# A nanobody against the MIF4G domain of nonsense-mediated mRNA decay protein 2

The nanobody covers a mostly helical surface on the MIF4G domain of *Schizosaccharomyces pombe* nonsense-mediated mRNA decay protein 2. One helical stretch presents acidic side chains interspersed with leucines, an asparagine and a tyrosine, while another brings arginines, an isoleucine and a glutamine. All structures and binding changes here are computed by a model that scores predicted interfaces, and none is measured.

Target sequence: DNFLLKLPSMVSLELTNEMALEFYDLNTKASRNRLIKALCTIPRTSSFLVPYYVRLARILSQLSSEFSTSLVDHARHSFKRMIHRKAKHEYDTRLLIVRYISELTKFQLMPFHMVFECYKLCINEFTPFDLEVLALLLESCGRFLLRYPETKLQMQSFLEAIQKKKLASALASQDQLVLENALHFVNPP

Starting nanobody: QLQLVESGGGLVQAGGSMRLSCAASRNLPLGLWGWHRQAPGKQRELVAKIEGDDTDYADSVKGRFTISRDNTKNTVYLQMNSLKVEDTAVYYCAAISDEDPKIYWGQGTQVTVSS

In silico complex, binder last:
């Protein structure tokens, strides 16, 4: 109980490490389930917590793979729902979902094929909403995917496909600029 | 693969002292170190932790146990004074790397305090 109350204040590597070590003394099925639920319920105005929550899940996956698999499932389902709904007024929610995907990718908890599935979903319809989400993905984990040896070739292929679709599409000026800025951020000349 | 290797355990009489050591098998930047113990039939408990210069102790050992660190040898120590029979347990060293977020555990060392 007091453990979960500390999560909103866990804003450093040091605090995350301490809470991970402390949890080993609290480890029961009930405490794991409560912590997993808490890791998936960050308020959308507090996305700065996601890197630390994902770090904690990475460390505690040594105790139970459910820490990582639950976050991955949560992020993946939230992303698919977001792309289907295309609700324009929920920007904080979009940032939060992309932040989960990005941190899970960088900590290597999300299988890379699922990460690229998220990119592919944005490319399929290529609407203004999809382009905003695609830009967020590119800006948050695009460089990682381009520099990491196991994903480099597939990420290069995706960047080429995005560029081709951009050129073949009659995008409004603001949509084109958003996408061009994100592509430049990932792979600057 | 990185391993933590404990040493220094054994048999000691009540009131005595003992020093445990825990060394990493490789030189990694390990940020948080801790000692846990598990007595027969009891839950594992954190005994002491050190992160930089900050130390913290379980109430049951405050004033008797001291955790310290030698960064040049990638080693942490637990000095245990005024030992009691209830300190009998397997003592486990733990560390968390800042760069690779993973807990490393030692295999444990037995401490037995006889009356």
């Amino acid at each position: 109980d007091n453990f979960l109350l500390k999560l909103p204040s866990m804003v450093s590597l040091e605090l995350t490490n301490e809470m991970a070590l402390e949890f080993y003394d609290l480890n029961t099925k009930a405490s794991r389930n409560r912590l997993i639920k808490a890791l998936c319920t960050i308020p959308r105005t507090s996305s700065f917590l996601v890197p630390y929550y994902v770090r904690l899940a990475r460390i505690l996956s040594q105790l139970s793979s459910e820490f990582s698999t639950s976050l991955v499932d949560h992020a993946r389902h939230s992303f698919k729902r977001m792309i289907h709904r295309k609700a324009k007024h929920e920007y904080d929610t979009r940032l939060l979902i992309v932040r989960y995907i990005s941190e899970l990718t960088k900590f290597q908890l999300m299988p890379f094929h699922m990460v690229f599935e998220c990119y592919k979903l944005c490319i399929n319809e290529f609407t203004p909403f999809d382009l905003e989400v695609l830009a967020l993905l590119l800006e948050s984990c695009g460089r990682f995917l381009l520099r990491y040896p196991e994903t480099k070739l597939q990420m290069q292929s995706f960047l080429e496909a995005i560029q081709k679709k951009k050129l073949a599409s009659a995008l409004a000026s603001q949509d084109q600029l958003v996408l061009e800025n994100a592509l430049h951020f990932v792979n600057p000349p | 693969q990185l391993q933590l290797v404990e040493s220094g355990g054994g048999l000691v009489q009540a009131g005595g002292s003992m020093r445990l050591s825990c060394a990493a098998s490789r030189n990694l930047p390990l940020g948080l170190w801790g000692w846990h113990r598990q007595a027969p039939g009891k839950q594992r408990e954190l005994v002491a932790k050190i992160e930089g210069d900050d130390t913290d102790y379980a109430d049951s050992v405050k004033g008797r146990f001291t955790i310290s660190r030698d960064n040049t040898k990638n080693t942490v120590y637990l000095q245990m004074n005024s030992l009691k029979v209830e300190d009998t347990a397997v003592y486990y060293c733990a560390a968390i790397s800042d760069e690779d977020p993973k807990i490393y555990w030692g295999q444990g060392t037995q401490v037995t305090v006889s009356s």

Numbering runs sequentially along each chain, with no antibody scheme. The binder's CDR1, CDR2 and framework face the target between E14 and D25, and CDR3 reaches from there to target R55, R58, I59, Q62 and F107. Each round makes substitutions in the template, meaning the best binder so far.

## CDR3 and CDR1 around target N17

Round 1 changes I to W at position 96 and K to S at position 102, both in CDR3. I96 rests against target N17, while K102 only grazes target I59 and Q62. The variant scores far below the template and is dropped. The model cannot place it reliably, so its contacts tell us little, although tryptophan may be too bulky here.

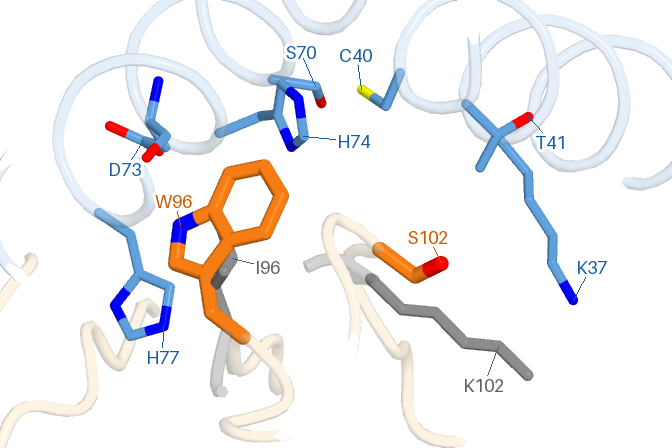
I to W at 96 and K to S at 102, with the template laid onto the new pose, old side chains in gray, new ones in orange and target residues including K37, D73 and H74 in blue. These views use one predicted model apiece and draw its polar contacts as dashes; the discussion ignores those that don't recur across predictions.

Round 2 pairs L to Y at position 32, in CDR1, with I to F at position 96. L32 lies across target N17, E18 and L21, sharing N17 with I96. The predicted effect is strongly negative, and the template stays. No dependable binding mode emerges, perhaps because aromatic rings crowd this spot.

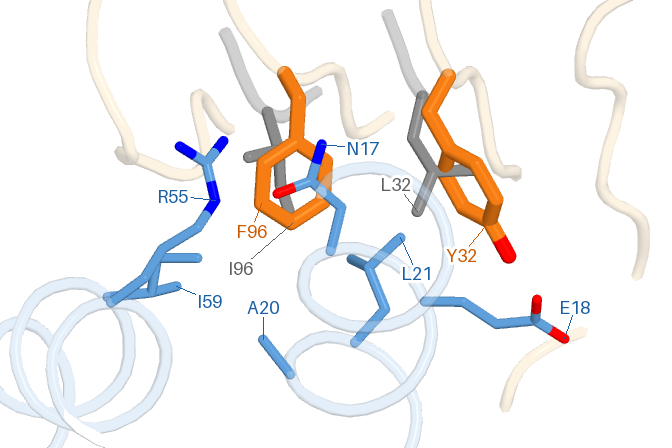
I to F at 96 and L to Y at 32, with target N17, E18 and L21.

Round 3 makes I to V at position 96, against target N17, and K to R at position 102, on the fringe of target I59 and Q62. This design is expected to be a stronger binder and becomes the template. Both new residues keep the old contacts, while binder D98 gains target L13 and binder I103 gains target L21. The smaller valine may let the loop settle closer, but its share cannot be separated from the arginine's.

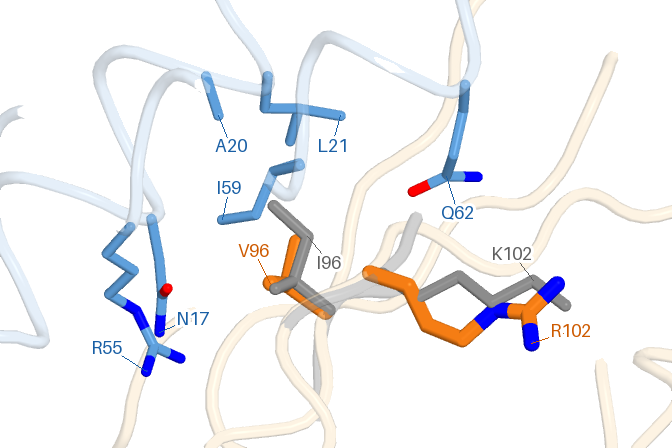
I to V at 96 and K to R at 102, with target N17, I59 and Q62.

## The acidic patch and the arginine patch

Round 4 changes E to N at position 51, in CDR2, and D to Y at position 98. E51 leans on target E14, close to the like charge of E18. D98 touches target L13, hydrogen bonds to N17 and has a backbone hydrogen bond with R55. The pair is predicted to be harmless but brings no gain, so it is not kept. N51 hydrogen bonds to both target glutamates, and Y98 trades the N17 bond for contact with E14. Binder D100 loses its salt bridge to target R58, which may cancel any benefit.

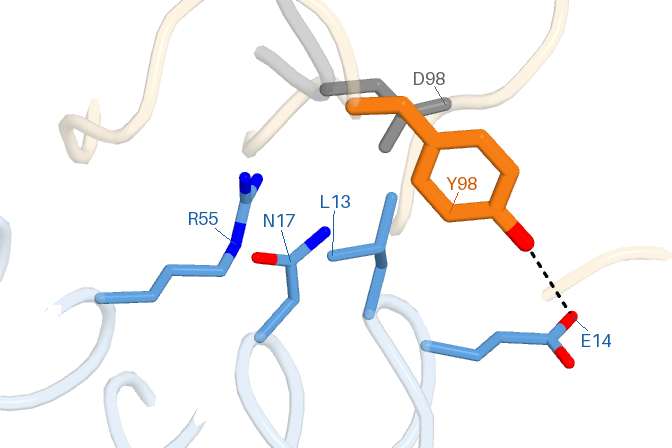
D to Y at 98, with target L13, E14, N17 and R55.

In round 5 we have E to R at position 51, beside target E14 and E18, and P to W at position 101, where the proline nestles among target R55, R58, I59 and F107. The predicted effect is positive, and both substitutions carry forward. R51 forms a salt bridge with target E18, and W101 lies against R58 and F107. Binder D98 gains a salt bridge to target R55, although it and binder S97 lose their backbone bonds there. Turning repulsion into attraction is the likeliest explanation, though neither substitution is tested alone.

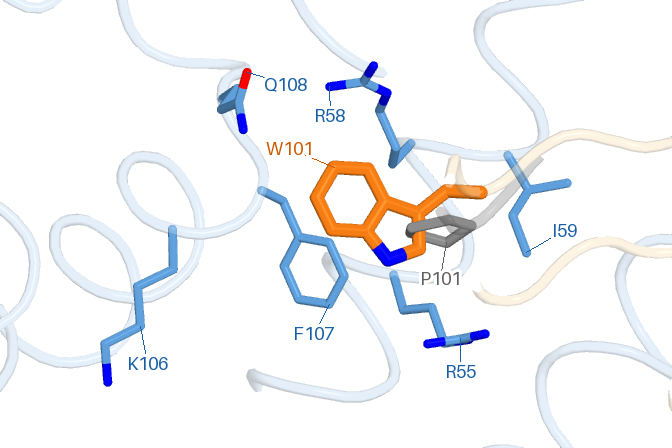
P to W at 101, with target R55, R58, I59 and F107.

Round 6 introduces W to D at position 101 and I to D at position 103. W101 covers target R58 and F107, and I103 sits among target A20, L21, Y24 and I59, with a backbone hydrogen bond to Q62. The result is expected to be a much weaker binder and is discarded. Its placement is uncertain, but burying a carboxylate in the nonpolar surroundings of position 103 would plausibly be costly.

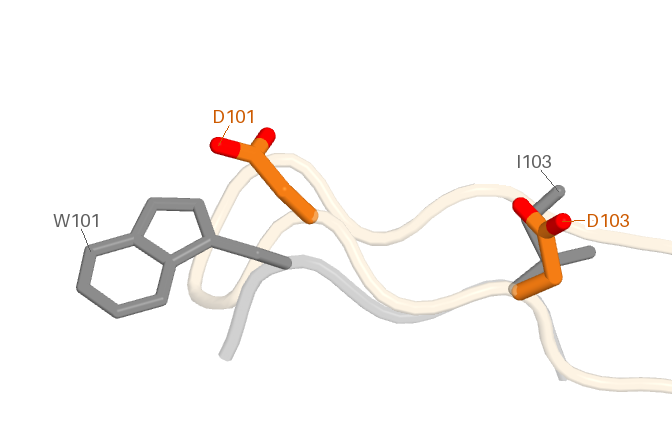
I to D at 103 and W to D at 101, with the template laid onto the new pose.

Round 7 takes R to N at position 51 and W to S at position 101, replacing the residues that bridge to target E18 and cover target R58 and F107. It scores level with the template, which is retained. N51 hydrogen bonds to target E18 and S101 to target R55. These polar contacts may make up for those lost, and a large ring at 101 appears dispensable.

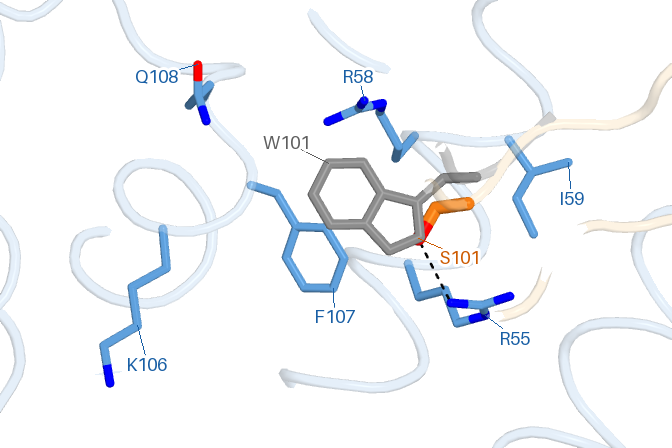
W to S at 101, with target R55, R58 and F107.

## Along the CDR3 loop

Round 8 is a single substitution, D to E at position 100, where the aspartate now only brushes target R58. It is predicted to be helpful and joins the template. E100 is just as marginal a contact, but binder D98 recovers its backbone bond with target R55, and binder W101 reaches target Q108. The benefit may therefore come indirectly, through the way the loop sits.

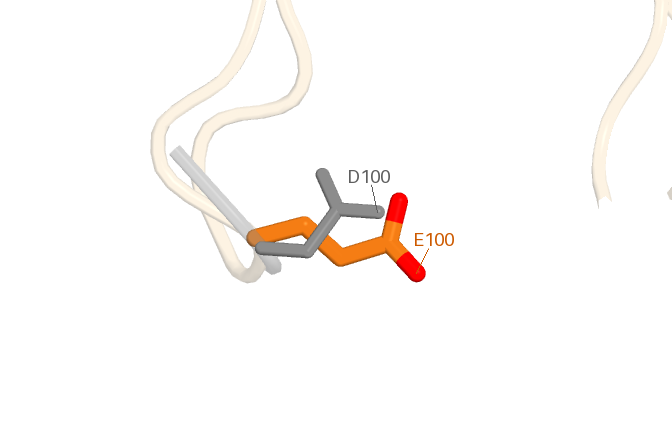
D to E at position 100 of the binder.

Round 9 changes V to K at position 96 and S to R at position 97. The valine rests on target N17, and the serine skims target R55. The pair is predicted to be very harmful and is set aside. With no trustworthy complex to inspect, we can only suspect crowding, or repulsion between the added positive charges and target R55.

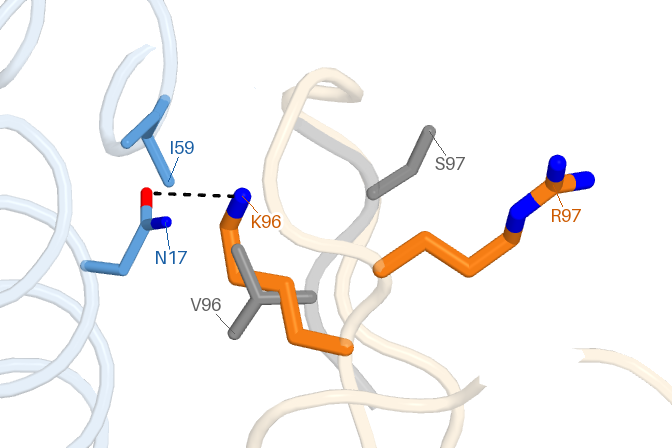
V to K at 96 and S to R at 97, with target N17 and I59.

Round 10 makes R to L at position 102 and I to L at position 103. R102 has only glancing contact with target I59 and Q62, whereas I103 fits among target A20, L21, Y24 and I59. The design scores far below the template and goes no further. The model finds no convincing placement. Leucine is about as hydrophobic as isoleucine, so if position 103 is responsible, the branching of its side chain probably matters.

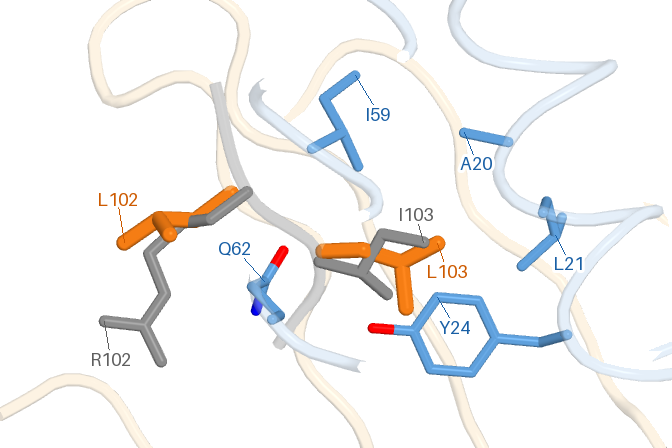
I to L at 103 and R to L at 102, with target A20, L21, Y24, I59 and Q62.

Round 11 brings V to S at position 96, against target N17, and S to W at position 97, at the edge of target R55. A much weaker binder is expected, so the template stands. The binding mode is again unresolved. Either the loss of valine's nonpolar surface or the new bulk beside it could unsettle the loop.

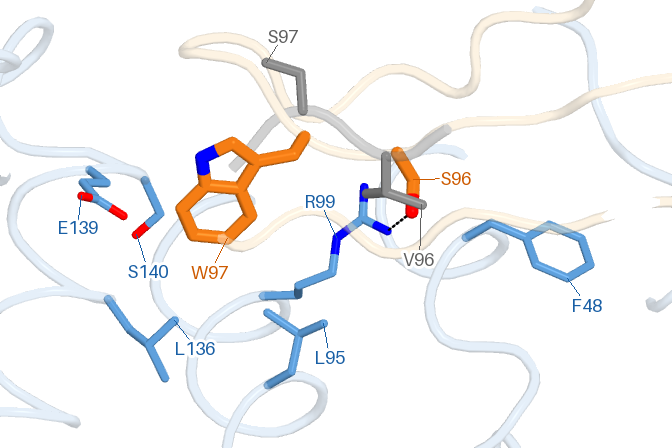
S to W at 97 and V to S at 96, with the template laid onto the new pose and target residues including F48, L95 and R99.

## CDR1, CDR2 and CDR3 across the helices

Round 12 combines K to R at position 49 with W to I at position 101. K49, in CDR2, makes a salt bridge with target E18, and W101 contacts target R58, F107 and Q108. The predicted effect is neutral, and neither is adopted. R49 preserves the bridge, and I101 meets target R55, R58, I59 and F107, so each seems to do much the same job as its predecessor.

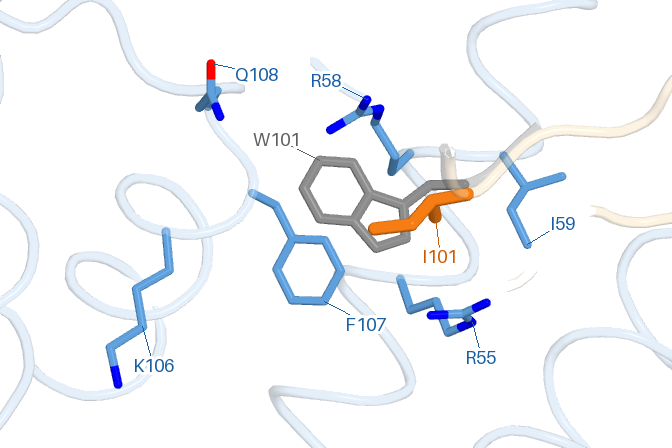
W to I at 101, with target R55, R58, I59 and F107.

Round 13 changes L to Y at position 32 and D to E at position 98. L32 spans target N17, E18 and L21, and D98 bonds to target N17 and R55. The variant scores about even with the template and is not kept. Y32 still covers target E18 and L21, and E98 holds the salt bridge to R55, which may be enough. Tolerance of tyrosine here points to the phenylalanine at 96 as the likelier problem in round 2.

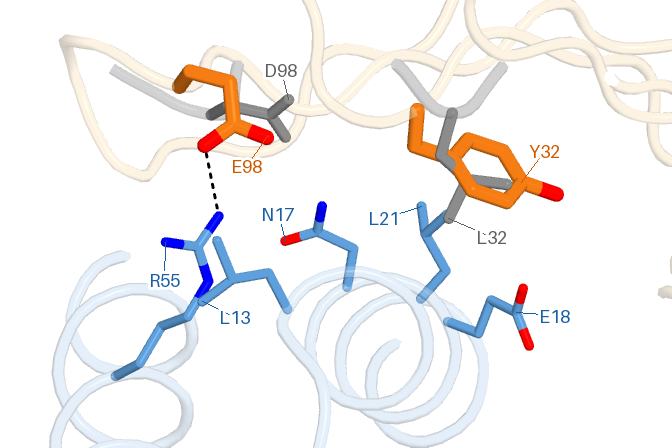
L to Y at 32 and D to E at 98, with target N17, E18, L21 and R55.

Round 14 has R to K at position 51, facing target E14 and E18, and R to L at position 102, just within reach of target I59 and Q62. The substitutions are predicted to be harmless, without displacing the template. K51 keeps the salt bridge to target E18, and L102 settles against Q62. That makes the leucine at 103 the main suspect in round 10.

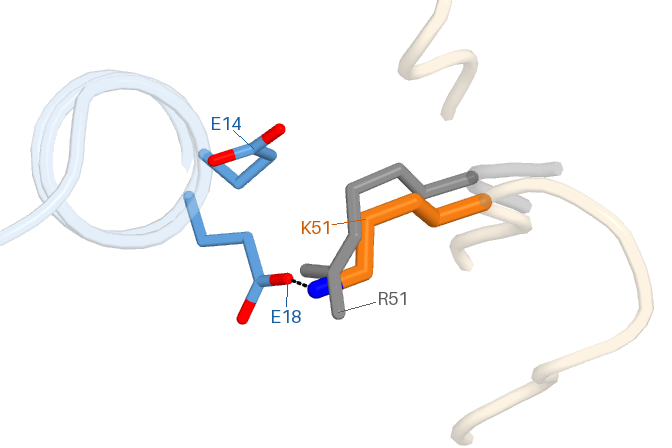
R to K at 51, with target E14 and E18.

Round 15 is G to S at position 31, a CDR1 residue with no consistent target contact. No real change in binding is predicted, and the glycine stays. S31 hydrogen bonds to target N17, but binder D98 loses its backbone bond with target R55, possibly an even trade.

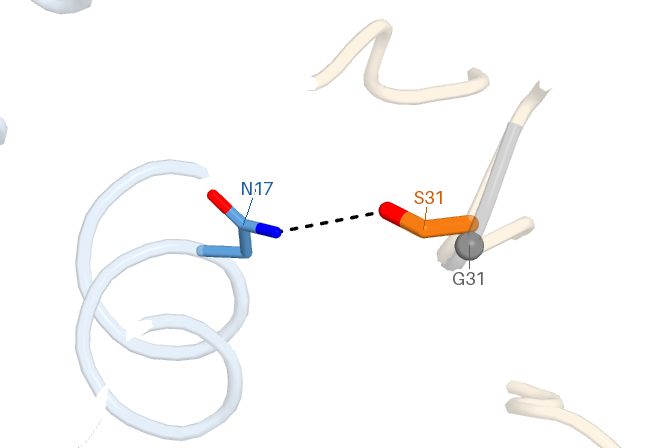
G to S at 31, with target N17.

Round 16 makes L to N at position 32, over target N17, E18 and L21, and R to N at position 51, which bridges to target E18. This design is expected to be a weaker binder and is dropped. N32 hydrogen bonds to target N17 and the backbone of E14 but leaves L21, as does the side-chain packing of binder H36. N51 scarcely reaches the glutamates. Since asparagine at 51 is tolerated in rounds 4 and 7, lost nonpolar cover at 32 is the more probable cause.

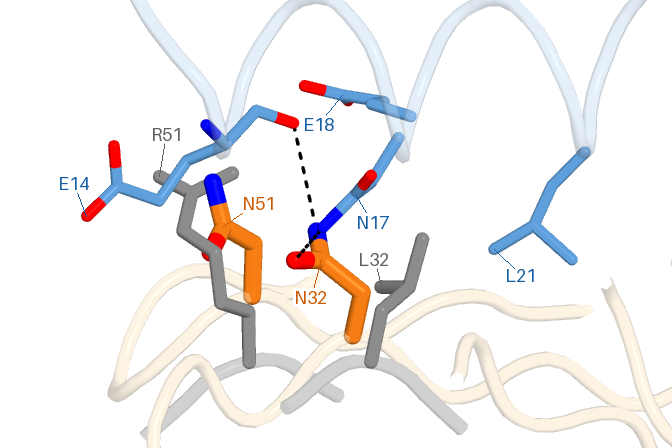
L to N at 32 and R to N at 51, with target E14, N17, E18 and L21.

## Around target I59

Round 17 changes W to D at position 101, against target R58, F107 and Q108, and I to N at position 103, among target A20, L21, Y24 and I59. The predicted effect is sharply negative, leaving the template as it is. No reliable complex is modelled. As in round 6, a polar residue at 103 may be the trouble, but both designs also carry aspartate at 101.

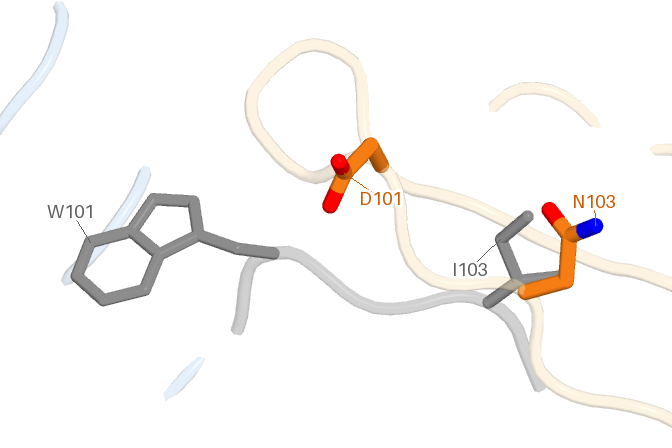
I to N at 103 and W to D at 101, with the template laid onto the new pose.

Round 18 pairs G to S at position 31 with W to V at position 101. The glycine has no regular partner, and the tryptophan lies on target R58, F107 and Q108. The design scores slightly above the template and replaces it. V101 fits among target R55, R58, I59 and F107, while S31 only skirts N17. Binder E100 adds a backbone bond with target R58, and binder D98 regains target L13. Serine alone is neutral in round 15, so the small gain probably comes from the valine or the combination.

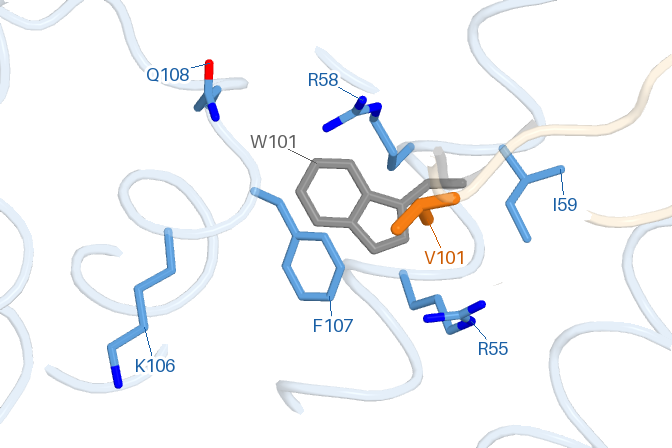
W to V at 101, with target R55, R58, I59 and F107.

Round 19 is I to Y at position 103, where the isoleucine contacts target A20, L21, Y24 and I59. The substitution is predicted to be severely harmful and is rejected. Y103 hydrogen bonds to the backbone of target A20 and L21 but no longer lies against Y24. Binder K49 also loses its salt bridge to target E18, and binder H36 its packing against L21. The larger ring seems to shift the rest of the interface.

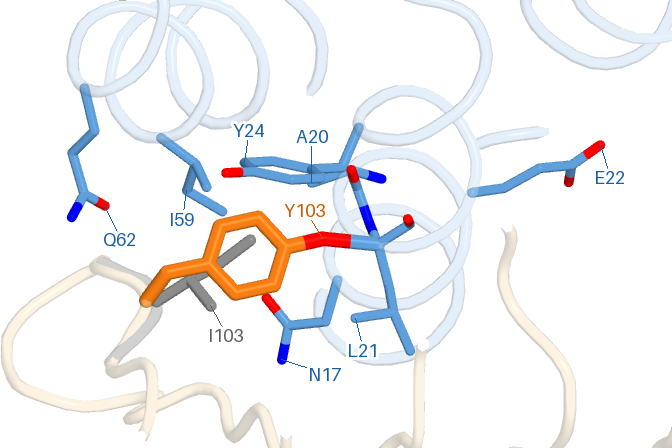
I to Y at 103, with target A20, L21, Y24, I59 and Q62.

## The interface as a whole

The best design is the template from round 18, which scores far above the starting nanobody. It carries S31, R51, V96, E100, V101 and R102.

Final nanobody: QLQLVESGGGLVQAGGSMRLSCAASRNLPLSLWGWHRQAPGKQRELVAKIRGDDTDYADSVKGRFTISRDNTKNTVYLQMNSLKVEDTAVYYCAAVSDEEVRIYWGQGTQVTVSS

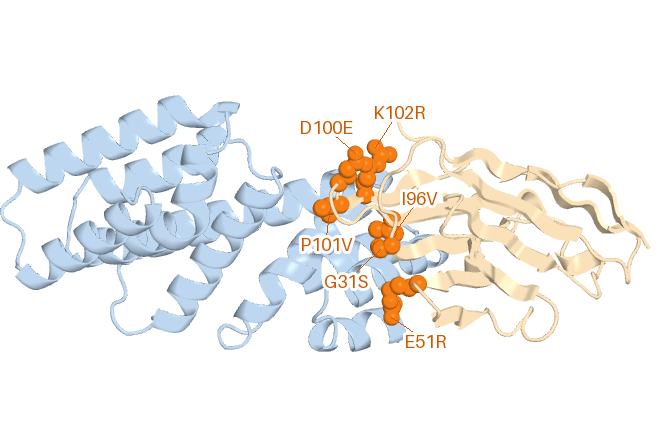
The final complex, with the target in pale blue, the binder in pale orange and side chains that differ from the start as orange spheres.

The predictions favor isoleucine at binder position 103, set among target A20, L21, Y24 and I59, and a compact, beta-branched nonpolar residue such as valine at 96, against target N17. They also favor leucine or tyrosine at 32 to cover target L21. Binder H36, L46 and W105 surround that same leucine, though they are never varied.

Opposite target E18, positive side chains suit positions 49 and 51, with lysine and arginine both accepted and asparagine tolerated at 51. Near target R55 and R58, the favored arrangement is an acid at 98, glutamate at 100 and, narrowly, valine at 101. Positions 98, 101 and 102 nevertheless accept quite different side chains.

The predictions argue most clearly against replacing I103, since tyrosine alone scores far lower, as does every pair containing leucine, asparagine or aspartate there. They also disfavor aromatic, charged or small polar residues at 96, large ones at 97, aspartate at 101 and asparagine at 32, although each of those cautions rests on paired substitutions.